Nanobody design against a betaproteobacterial ribosomal subunit interface protein

Target sequence: MKIDIRSQGITVSDDLREHIERCVNFGLDWAEHDVDRIVVSLSDINGPRGGNDKRCHLRIPLSRMRDVVIEEVACDLQAAIAHAVDRAAGSLERSLSRQREFGPTPVFSAEE

Starting nanobody (VHH): EVQLVESGGGLVQAGGSLRLSCVASGITVSTSRLAWYRQPPGNERDWVATIMPGGTYYADSVKGRFTVSRDNAKNTLYLQMNSLEPEDTATYYCWDFRSGIWGQGTLVTVSS

Computed backbone of the complex, before any changes:
């Protein structure tokens, strides 16, 4: 599984990169046959003042159904990443289950 | 705080069966994303199986032989291992995705 990390206003240290890789690998190992790539986009939306000012946008491109897209905003970026991966895993599992039974996922259920 | 305690490991002959237990505290097993991993001697941890609210998922190497289940009253995750092979020899760990907490592991040795 390839992990594409993008950032805007945030420095991606070696420690942060390792955290992202651990979350993604352990969170999505069960879907290794369905997921080739994940895009993790990090941004600082309100500057260094604190509050809920870090954003993690996570996208899983899928070939035969809608991409899984999750957005988390939190003051603790590492927590936002872990929570985003947790939500993405749940959304992906629901989408794969529906595809097995019914076909393509409706527009509003797997996105946003 | 989250704690996971594995048990049930031991020495078993090839073709035999063993059931591992993972007793959880600090989380509710019925609503959690939990996994079994294993670490063969001298190797990295390998994914074995994952249980999610929507279903169960298995690595190809254990499909048809291993079954994950849970007992909500005891807040316990199980791994039923049948048709064991020497290649299944490893320390088995349960893992909680949300907290990132691992158990201490339980050793399974399969003799030929």
């Amino acid at each position: 599984m390839k992990i594409d990390i993008r950032s805007q206003g945030i420095t991606v240290s070696d420690d942060l990169r390792e955290h992202i890789e651990r979350c993604v690998n352990f969170g999505l190992d069960w879907a290794e046959h369905d997921v080739d790539r994940i895009v993790v986009s990090l941004s600082d939306i309100n500057g260094p003042r604190g509050g809920n000012d870090k954003r993690c946008h996570l996208r899983i491109p899928l070939s035969r159904m809608r991409d899984v897209v999750i957005e988390e905003v939190a003051c603790d970026l590492q927590a936002a990443i872990a929570h985003a991966v947790d939500r993405a895993a749940g959304s992906l599992e629901r989408s794969l289950s529906r595809q097995r039974e019914f076909g393509p996922t409706p527009v509003f259920s797997a996105e946003e | 705080e989250v704690q996971l305690v594995e048990s049930g490991g031991g020495l078993v002959q090839a073709g035999g069966s063993l059931r591992l237990s993972c007793v959880a505290s600090g989380i509710t097993v019925s609503t959690s994303r939990l996994a079994w991993y294993r670490q063969p001697p001298g190797n990295e941890r390998d994914w074995v199986a994952t249980i999610m609210p929507g279903g169960t998922y298995y690595a190809d190497s254990v499909k048809g032989r291993f079954t994950v289940s849970r007992d909500n009253a005891k807040n316990t995750l199980y791994l039923q291992m049948n048709s064991l092979e020497p290649e299944d020899t490893a320390t088995y760990y349960c893992w909680d995705f949300r907290s990132g907490i691992w158990g201490q592991g339980t050793l399974v040795t399969v003799s030929s």

The site is mostly helical. One stretch of the target presents Phe26, Gly27 and the loop residues Asp29 and Trp30, while a second runs from Ala82 through Asp86 and Glu93 to Arg100. Both chains are numbered sequentially, without an antibody scheme. Every structure here, and every gain, loss or unchanged result, is computed rather than measured.

At the start, binder Tyr37, Trp95, Phe97 and Trp102 gather around target Phe26, and binder Trp47, Thr50, Met52 and Tyr57 lie against target Trp30. Binder Arg33 forms a salt bridge with target Asp86. Each trial changes the binder and is compared with the parent, the best design up to that point.

1. Together, p.Pro53Glu in CDR2 and p.Phe97Ile in CDR3 are predicted to strengthen binding. Binder Pro53 has no steady contact, whereas Glu53 grazes target Glu93. The smaller Ile97 keeps the phenylalanine's packing against target Gly27 and Asp86 but gives up Phe26 and Val85, and the binder shifts on the site. These contacts do not readily explain the gain. Both changes are carried forward.

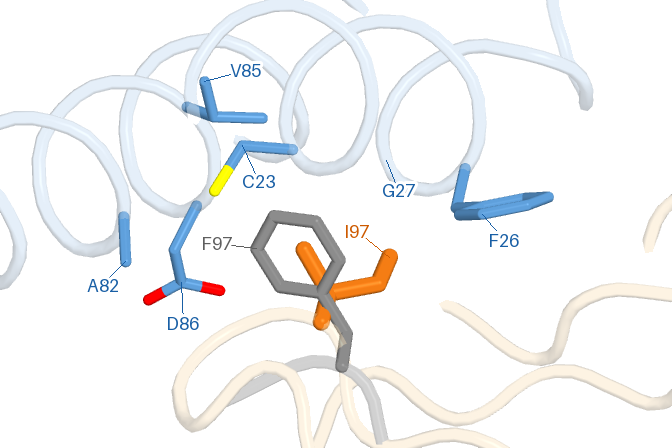
The p.Phe97Ile change near target Phe26, Gly27, Val85 and Asp86, with the old side chain gray, the new one orange and target residues blue. Throughout, dashed lines are the polar contacts of just the one model drawn; the text goes by what most predictions agree on, which may be fewer bonds.

2. The pair p.Met52Tyr and p.Arg98Leu gives a large predicted loss. In the parent, Met52 of CDR2 rests against target Trp30, Ala89 and Glu93, while Arg98 of CDR3 lies along target His83 and makes a salt bridge to Asp86. The variant cannot be placed reliably on the target. A rigid ring may crowd position 52, or the missing charge may matter, but the two effects cannot be separated. The parent stays.

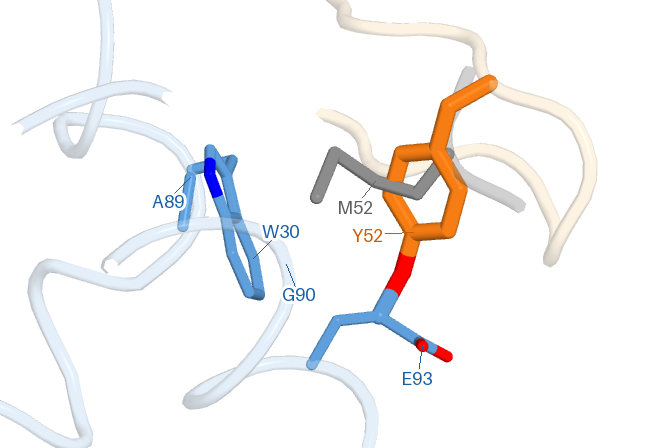
The p.Met52Tyr change beside target Trp30, Ala89, Gly90 and Glu93.

3. With p.Tyr57Leu alone, predicted binding is much weaker. This CDR2 tyrosine lies against target Trp30 and Glu93 and hydrogen bonds to the glutamate. With leucine, no dependable binding arrangement emerges. Leucine is hydrophobic but lacks both the flat ring and the hydroxyl, which suggests that nonpolar character alone is not enough here. The change is dropped.

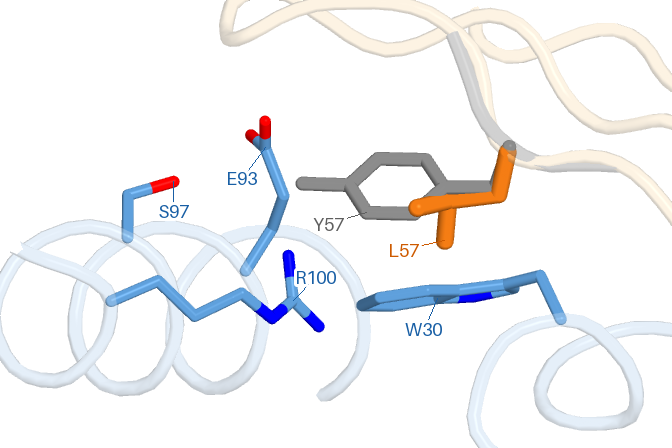
The p.Tyr57Leu variant laid onto the parent's pose, near target Trp30 and Glu93.

4. Combining p.Arg33Phe in CDR1 with p.Tyr57Gly is predicted to weaken binding greatly. The parent's Arg33 holds target Asp86 by both a salt bridge and a hydrogen bond to its backbone, and a phenylalanine side chain can supply neither. Glycine removes the binder ring that meets target Trp30 and Glu93. The variant's placement is uncertain, and either removal could be responsible. Neither change is kept.

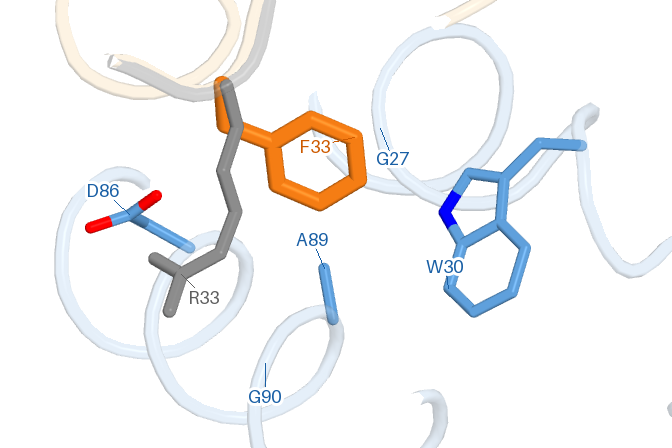
The p.Arg33Phe change overlaid on the parent's pose, with target Trp30, Asp86 and Ala89.

5. The reversion p.Ile97Phe leaves predicted binding about the same. The restored ring touches target Gly27 and Ala89, where isoleucine touches Gly27 and Asp86. The pose shifts, and binder Arg33 loses its hydrogen bond to the target Asp86 backbone, binder Met52 leaves target Ala89, and binder Tyr57 loses its hydrogen bond to target Glu93. Since either hydrophobic residue serves, the gain in trial 1 probably owes more to replacing binder Pro53. The parent keeps Ile97.

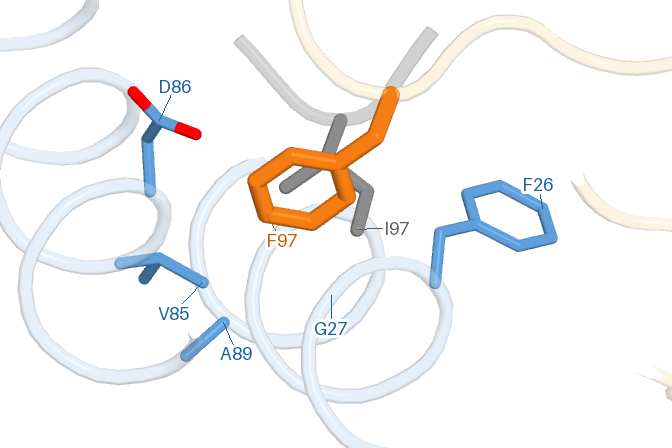
The p.Ile97Phe change among target Phe26, Gly27, Asp86 and Ala89.

6. The conservative change p.Arg98Lys is predicted to be roughly neutral. Lysine still lies against target Asp86 but lacks the arginine's salt bridge and its packing with target His83. Binder Trp95 also loses touch with target Gly27. That particular salt bridge therefore seems dispensable, at least while the side chain remains long and positive. Arg98 stays in the parent.

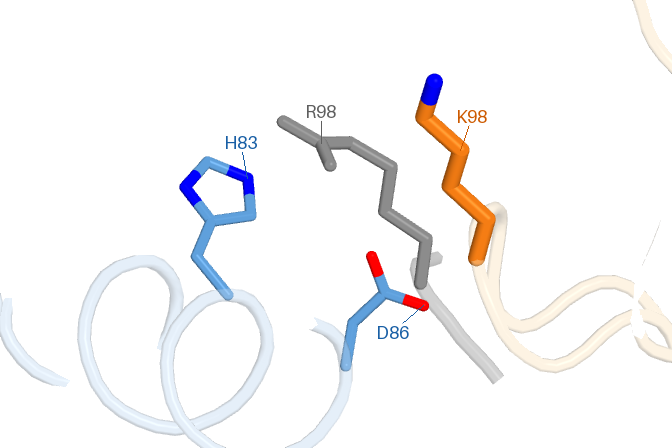
The p.Arg98Lys change next to target His83 and Asp86.

7. A large predicted loss follows p.Gly55Ala with p.Tyr57Arg, both in CDR2. In the parent, the Gly55 backbone and the Tyr57 side chain both hydrogen bond to target Glu93, and the tyrosine also covers target Trp30. Arginine could in principle pair with the glutamate, yet the variant finds no reliable pose. Trial 3 makes the missing tyrosine the likelier cause, although the alanine is not tested alone. Both are discarded.

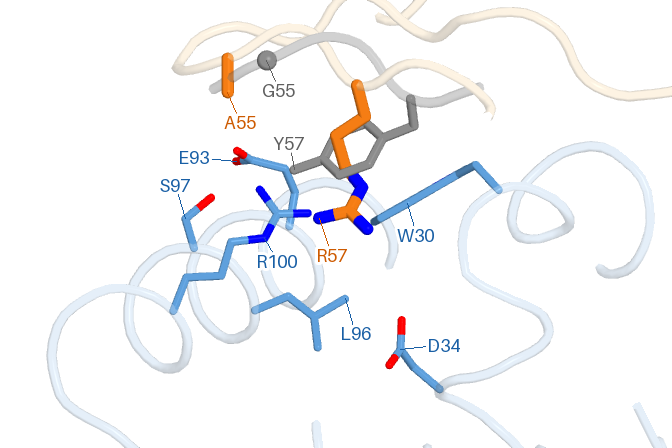
The p.Tyr57Arg and p.Gly55Ala changes near target Trp30, Glu93 and Arg100.

8. Predicted binding is far weaker with p.Thr50Tyr and p.Trp95Ile. The parent's small Thr50, in CDR2, sits against target Trp30, and its Trp95, in CDR3, meets target Phe26 and Gly27. The changes add bulk beside one target ring and remove it beside the other, so crowding and lost packing are both plausible. No trustworthy complex is available to distinguish them, and the parent stands.

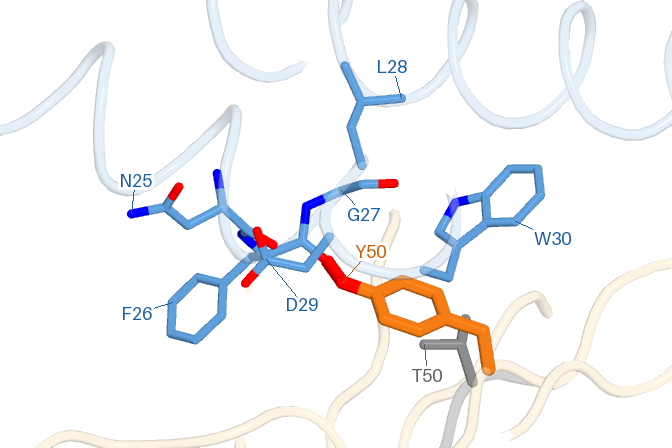
The p.Thr50Tyr change beside the target stretch from Asn25 to Trp30.

9. Making p.Met52Arg and p.Tyr57Gln together is predicted to weaken binding sharply. Both parent residues press against target Trp30 and Glu93, with the methionine also reaching target Ala89. The variant has no well-defined position on the target. Its more polar side chains may be poor partners for the tryptophan ring, even though both could hydrogen bond to a glutamate. Neither is retained.

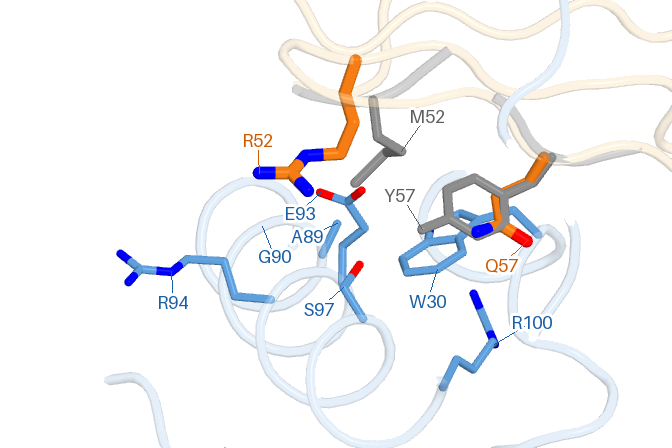
The p.Tyr57Gln and p.Met52Arg changes laid onto the parent's pose, with target Trp30, Ala89 and Glu93.

10. The single change p.Met52Leu brings a large predicted gain. Leucine keeps contact with target Trp30 and Glu93 and lets go of Ala89. Elsewhere, binder Arg33 gains packing with target Gly90, binder Glu53 forms a salt bridge with target Arg94, and binder Ile97 reaches target Val85, although binder Trp95 leaves target Gly27. A shorter, less flexible hydrophobic side chain may let the surrounding loops settle better against the helix. This variant becomes the parent.

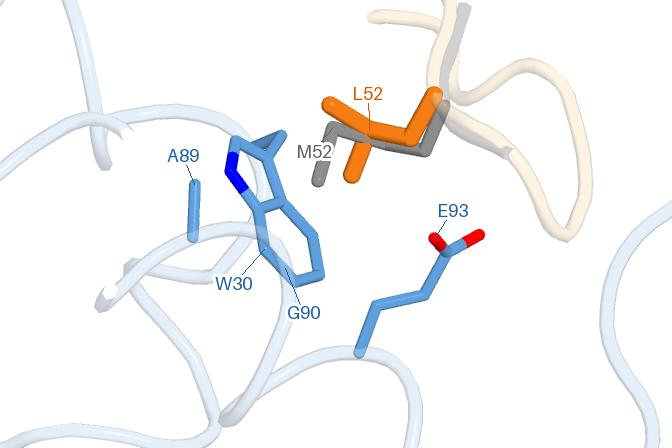
The p.Met52Leu change beside target Trp30, Ala89, Gly90 and Glu93.

11. With p.Gly55Ser and p.Gly100Thr, predicted binding is stronger. Binder Ser55 keeps the backbone hydrogen bond to target Glu93 and adds one through its hydroxyl. In CDR3, Thr100 brushes target Cys23 and Ala82, where glycine has no steady contact. Binder Tyr57 trades its contacts with target Glu93 for a hydrogen bond to target Arg100, and binder Glu53 comes near the like charge of target Glu93. The serine's bond is a plausible contributor, but neither change is isolated. Both are carried forward.

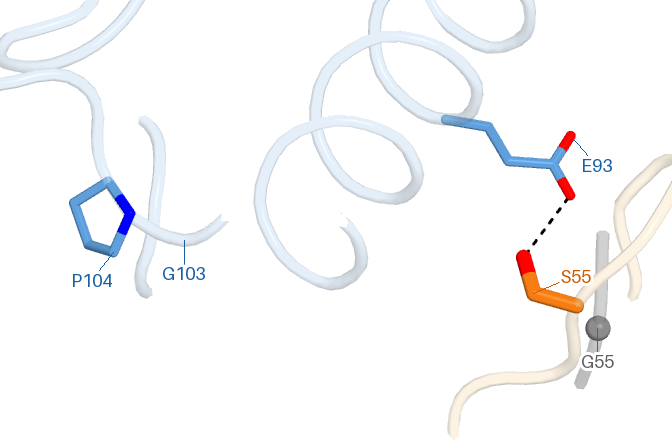
The p.Gly55Ser change with target Glu93, Gly103 and Pro104.

12. Introducing p.Gly54Leu in CDR2 makes little difference to predicted binding. The backbone hydrogen bond to target Glu93 survives, and leucine adds packing against target Glu93 and Arg94. There is evidently room for a side chain, but a hydrophobic group may earn little by lying against two charged residues. The parent keeps Gly54.

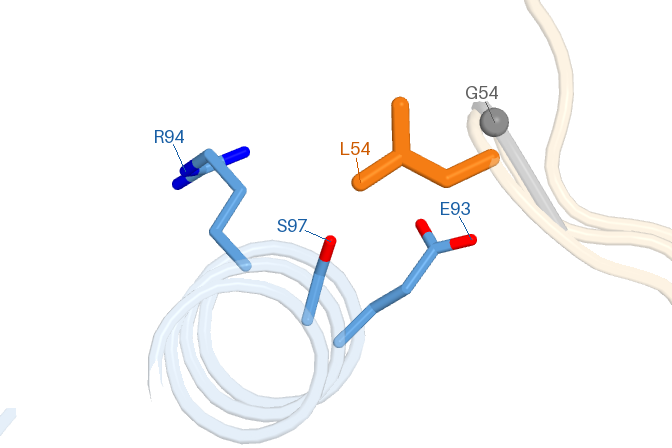
The p.Gly54Leu change near target Glu93, Arg94 and Ser97.

13. Pairing p.Leu52Trp with p.Gly54Ser produces a large predicted loss. The parent's Leu52 fits against target Trp30 and Glu93, and its Gly54 backbone bonds to that glutamate, but the variant cannot be positioned with confidence. Because position 54 tolerates leucine, the bulky tryptophan at 52 is the more likely cause, though an effect of serine is not excluded. Both changes are dropped.

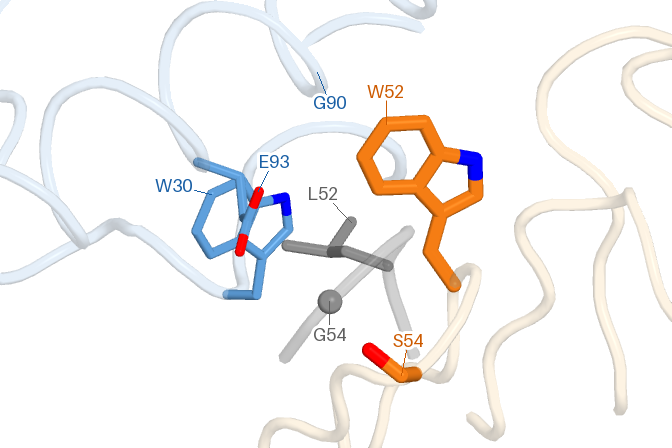
The p.Leu52Trp and p.Gly54Ser changes beside target Trp30, Gly90 and Glu93.

14. The changes p.Glu53Arg and p.Thr100Ala are predicted to strengthen binding. Binder Arg53 keeps the backbone hydrogen bond to target Glu93 and no longer places a negative charge beside it. Binder Ala100 lightly touches target His19 as well as Cys23 and Ala82. Binder Tyr37 gains a hydrogen bond to the target Asn25 backbone, while binder Arg33 leaves target Gly90 and binder Arg98 loses a hydrogen bond to target His83. Relief of charge repulsion may explain the gain, but the alanine could also contribute. Both enter the parent.

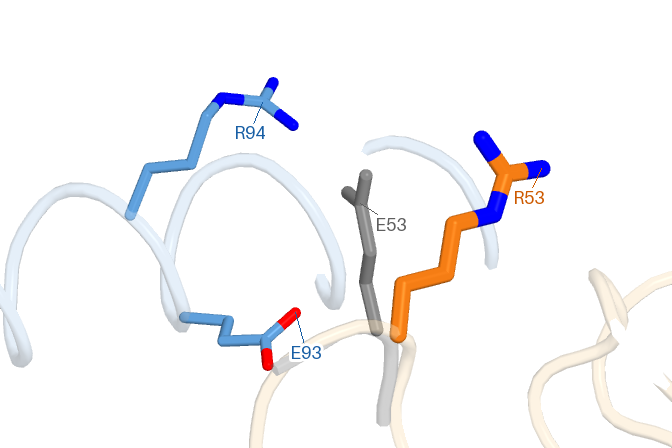
The p.Glu53Arg change next to target Glu93 and Arg94.

15. Predicted binding is much weaker after p.Thr50Leu and p.Ser99Phe. In the parent, Thr50 lies against target Trp30, and Ser99 of CDR3 only skims target Ala82. Both small polar residues become larger and hydrophobic, and no reliable complex results. Tight space at position 50 would fit both this result and trial 8, but each includes a second change. The parent is unchanged.

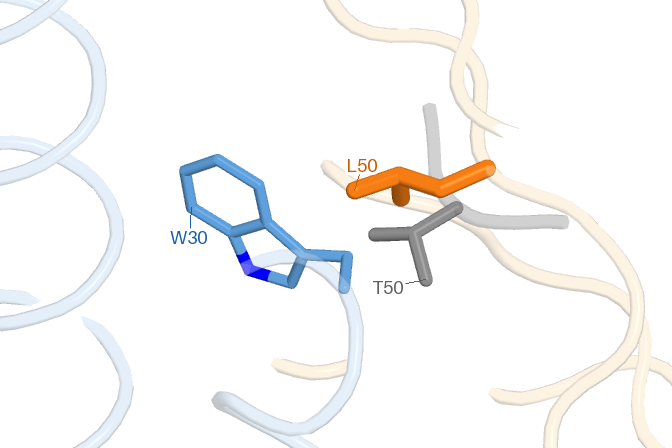
The p.Thr50Leu change beside target Trp30.

16. Together, p.Tyr57Trp and p.Ala100Met give a large predicted loss. Binder Trp57 keeps the contact with target Trp30 and extends to target Leu96 and Arg100. Binder Met100 presses against target His19, Cys23 and Ala82, which alanine only grazes, and binder Ser55 gains packing with target Glu93. These contacts do not explain the loss, and they show that more contact need not mean stronger predicted binding. Neither change is kept.

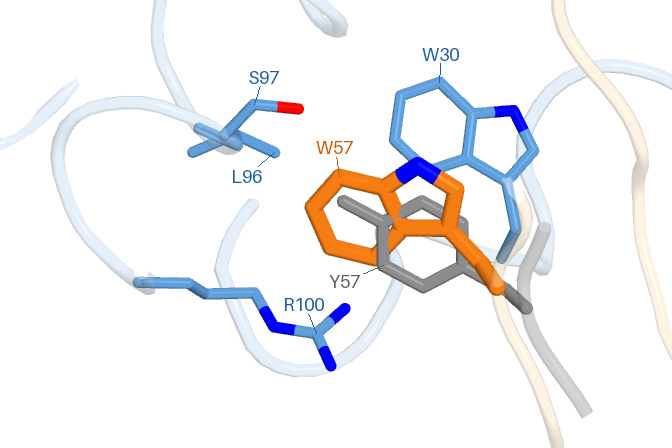
The p.Tyr57Trp change among target Trp30, Leu96, Ser97 and Arg100.

The best design overall comes from trial 14. It differs from the start by p.Met52Leu, p.Pro53Arg, p.Gly55Ser, p.Phe97Ile and p.Gly100Ala. Its predicted binding is far stronger than the starting nanobody's, and its interface is modelled with confidence.

Final nanobody: EVQLVESGGGLVQAGGSLRLSCVASGITVSTSRLAWYRQPPGNERDWVATILRGSTYYADSVKGRFTVSRDNAKNTLYLQMNSLEPEDTATYYCWDIRSAIWGQGTLVTVSS

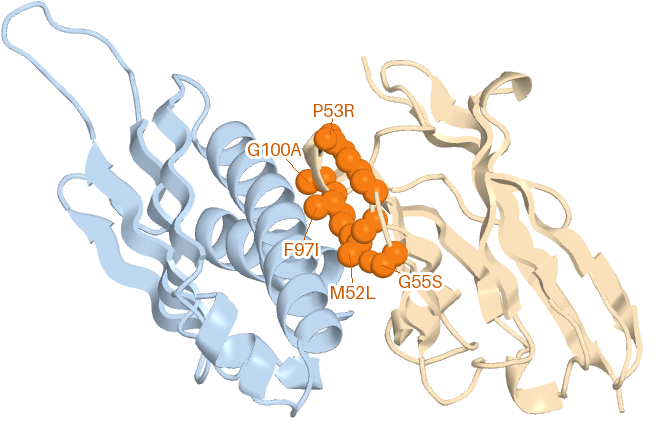
The whole final complex, with the target pale blue, the binder pale orange and side chains that differ from the start as orange spheres.

The predictions favor a binder that covers the target's two aromatic residues at this site. Binder Tyr37, Trp95 and Trp102 surround target Phe26, and binder Trp47, Thr50, Leu52 and Tyr57 surround target Trp30. The clearest preferences, each supported by a single change, are leucine over methionine at 52 and tyrosine over leucine at 57. The framework aromatics are never varied, so their role rests on contacts alone.

On the target's acidic residues, the predictions favor hydrogen bond donors and positive charge. Target Asp86 pairs with binder Arg33 and Arg98, though lysine serves about as well at 98, and either isoleucine or phenylalanine suits 97. Target Glu93 bonds to the backbone of binder residues 53 to 55, where the favored combination is arginine at 53 and serine at 55, with no benefit from leucine at 54.

The predictions argue against replacing binder Tyr57. With less certainty, because these changes come only in pairs, they also disfavor removing binder Arg33 or Trp95, putting an aromatic or charged residue at 52 or leucine at 98, and placing bulky side chains at 50, 99 or 100.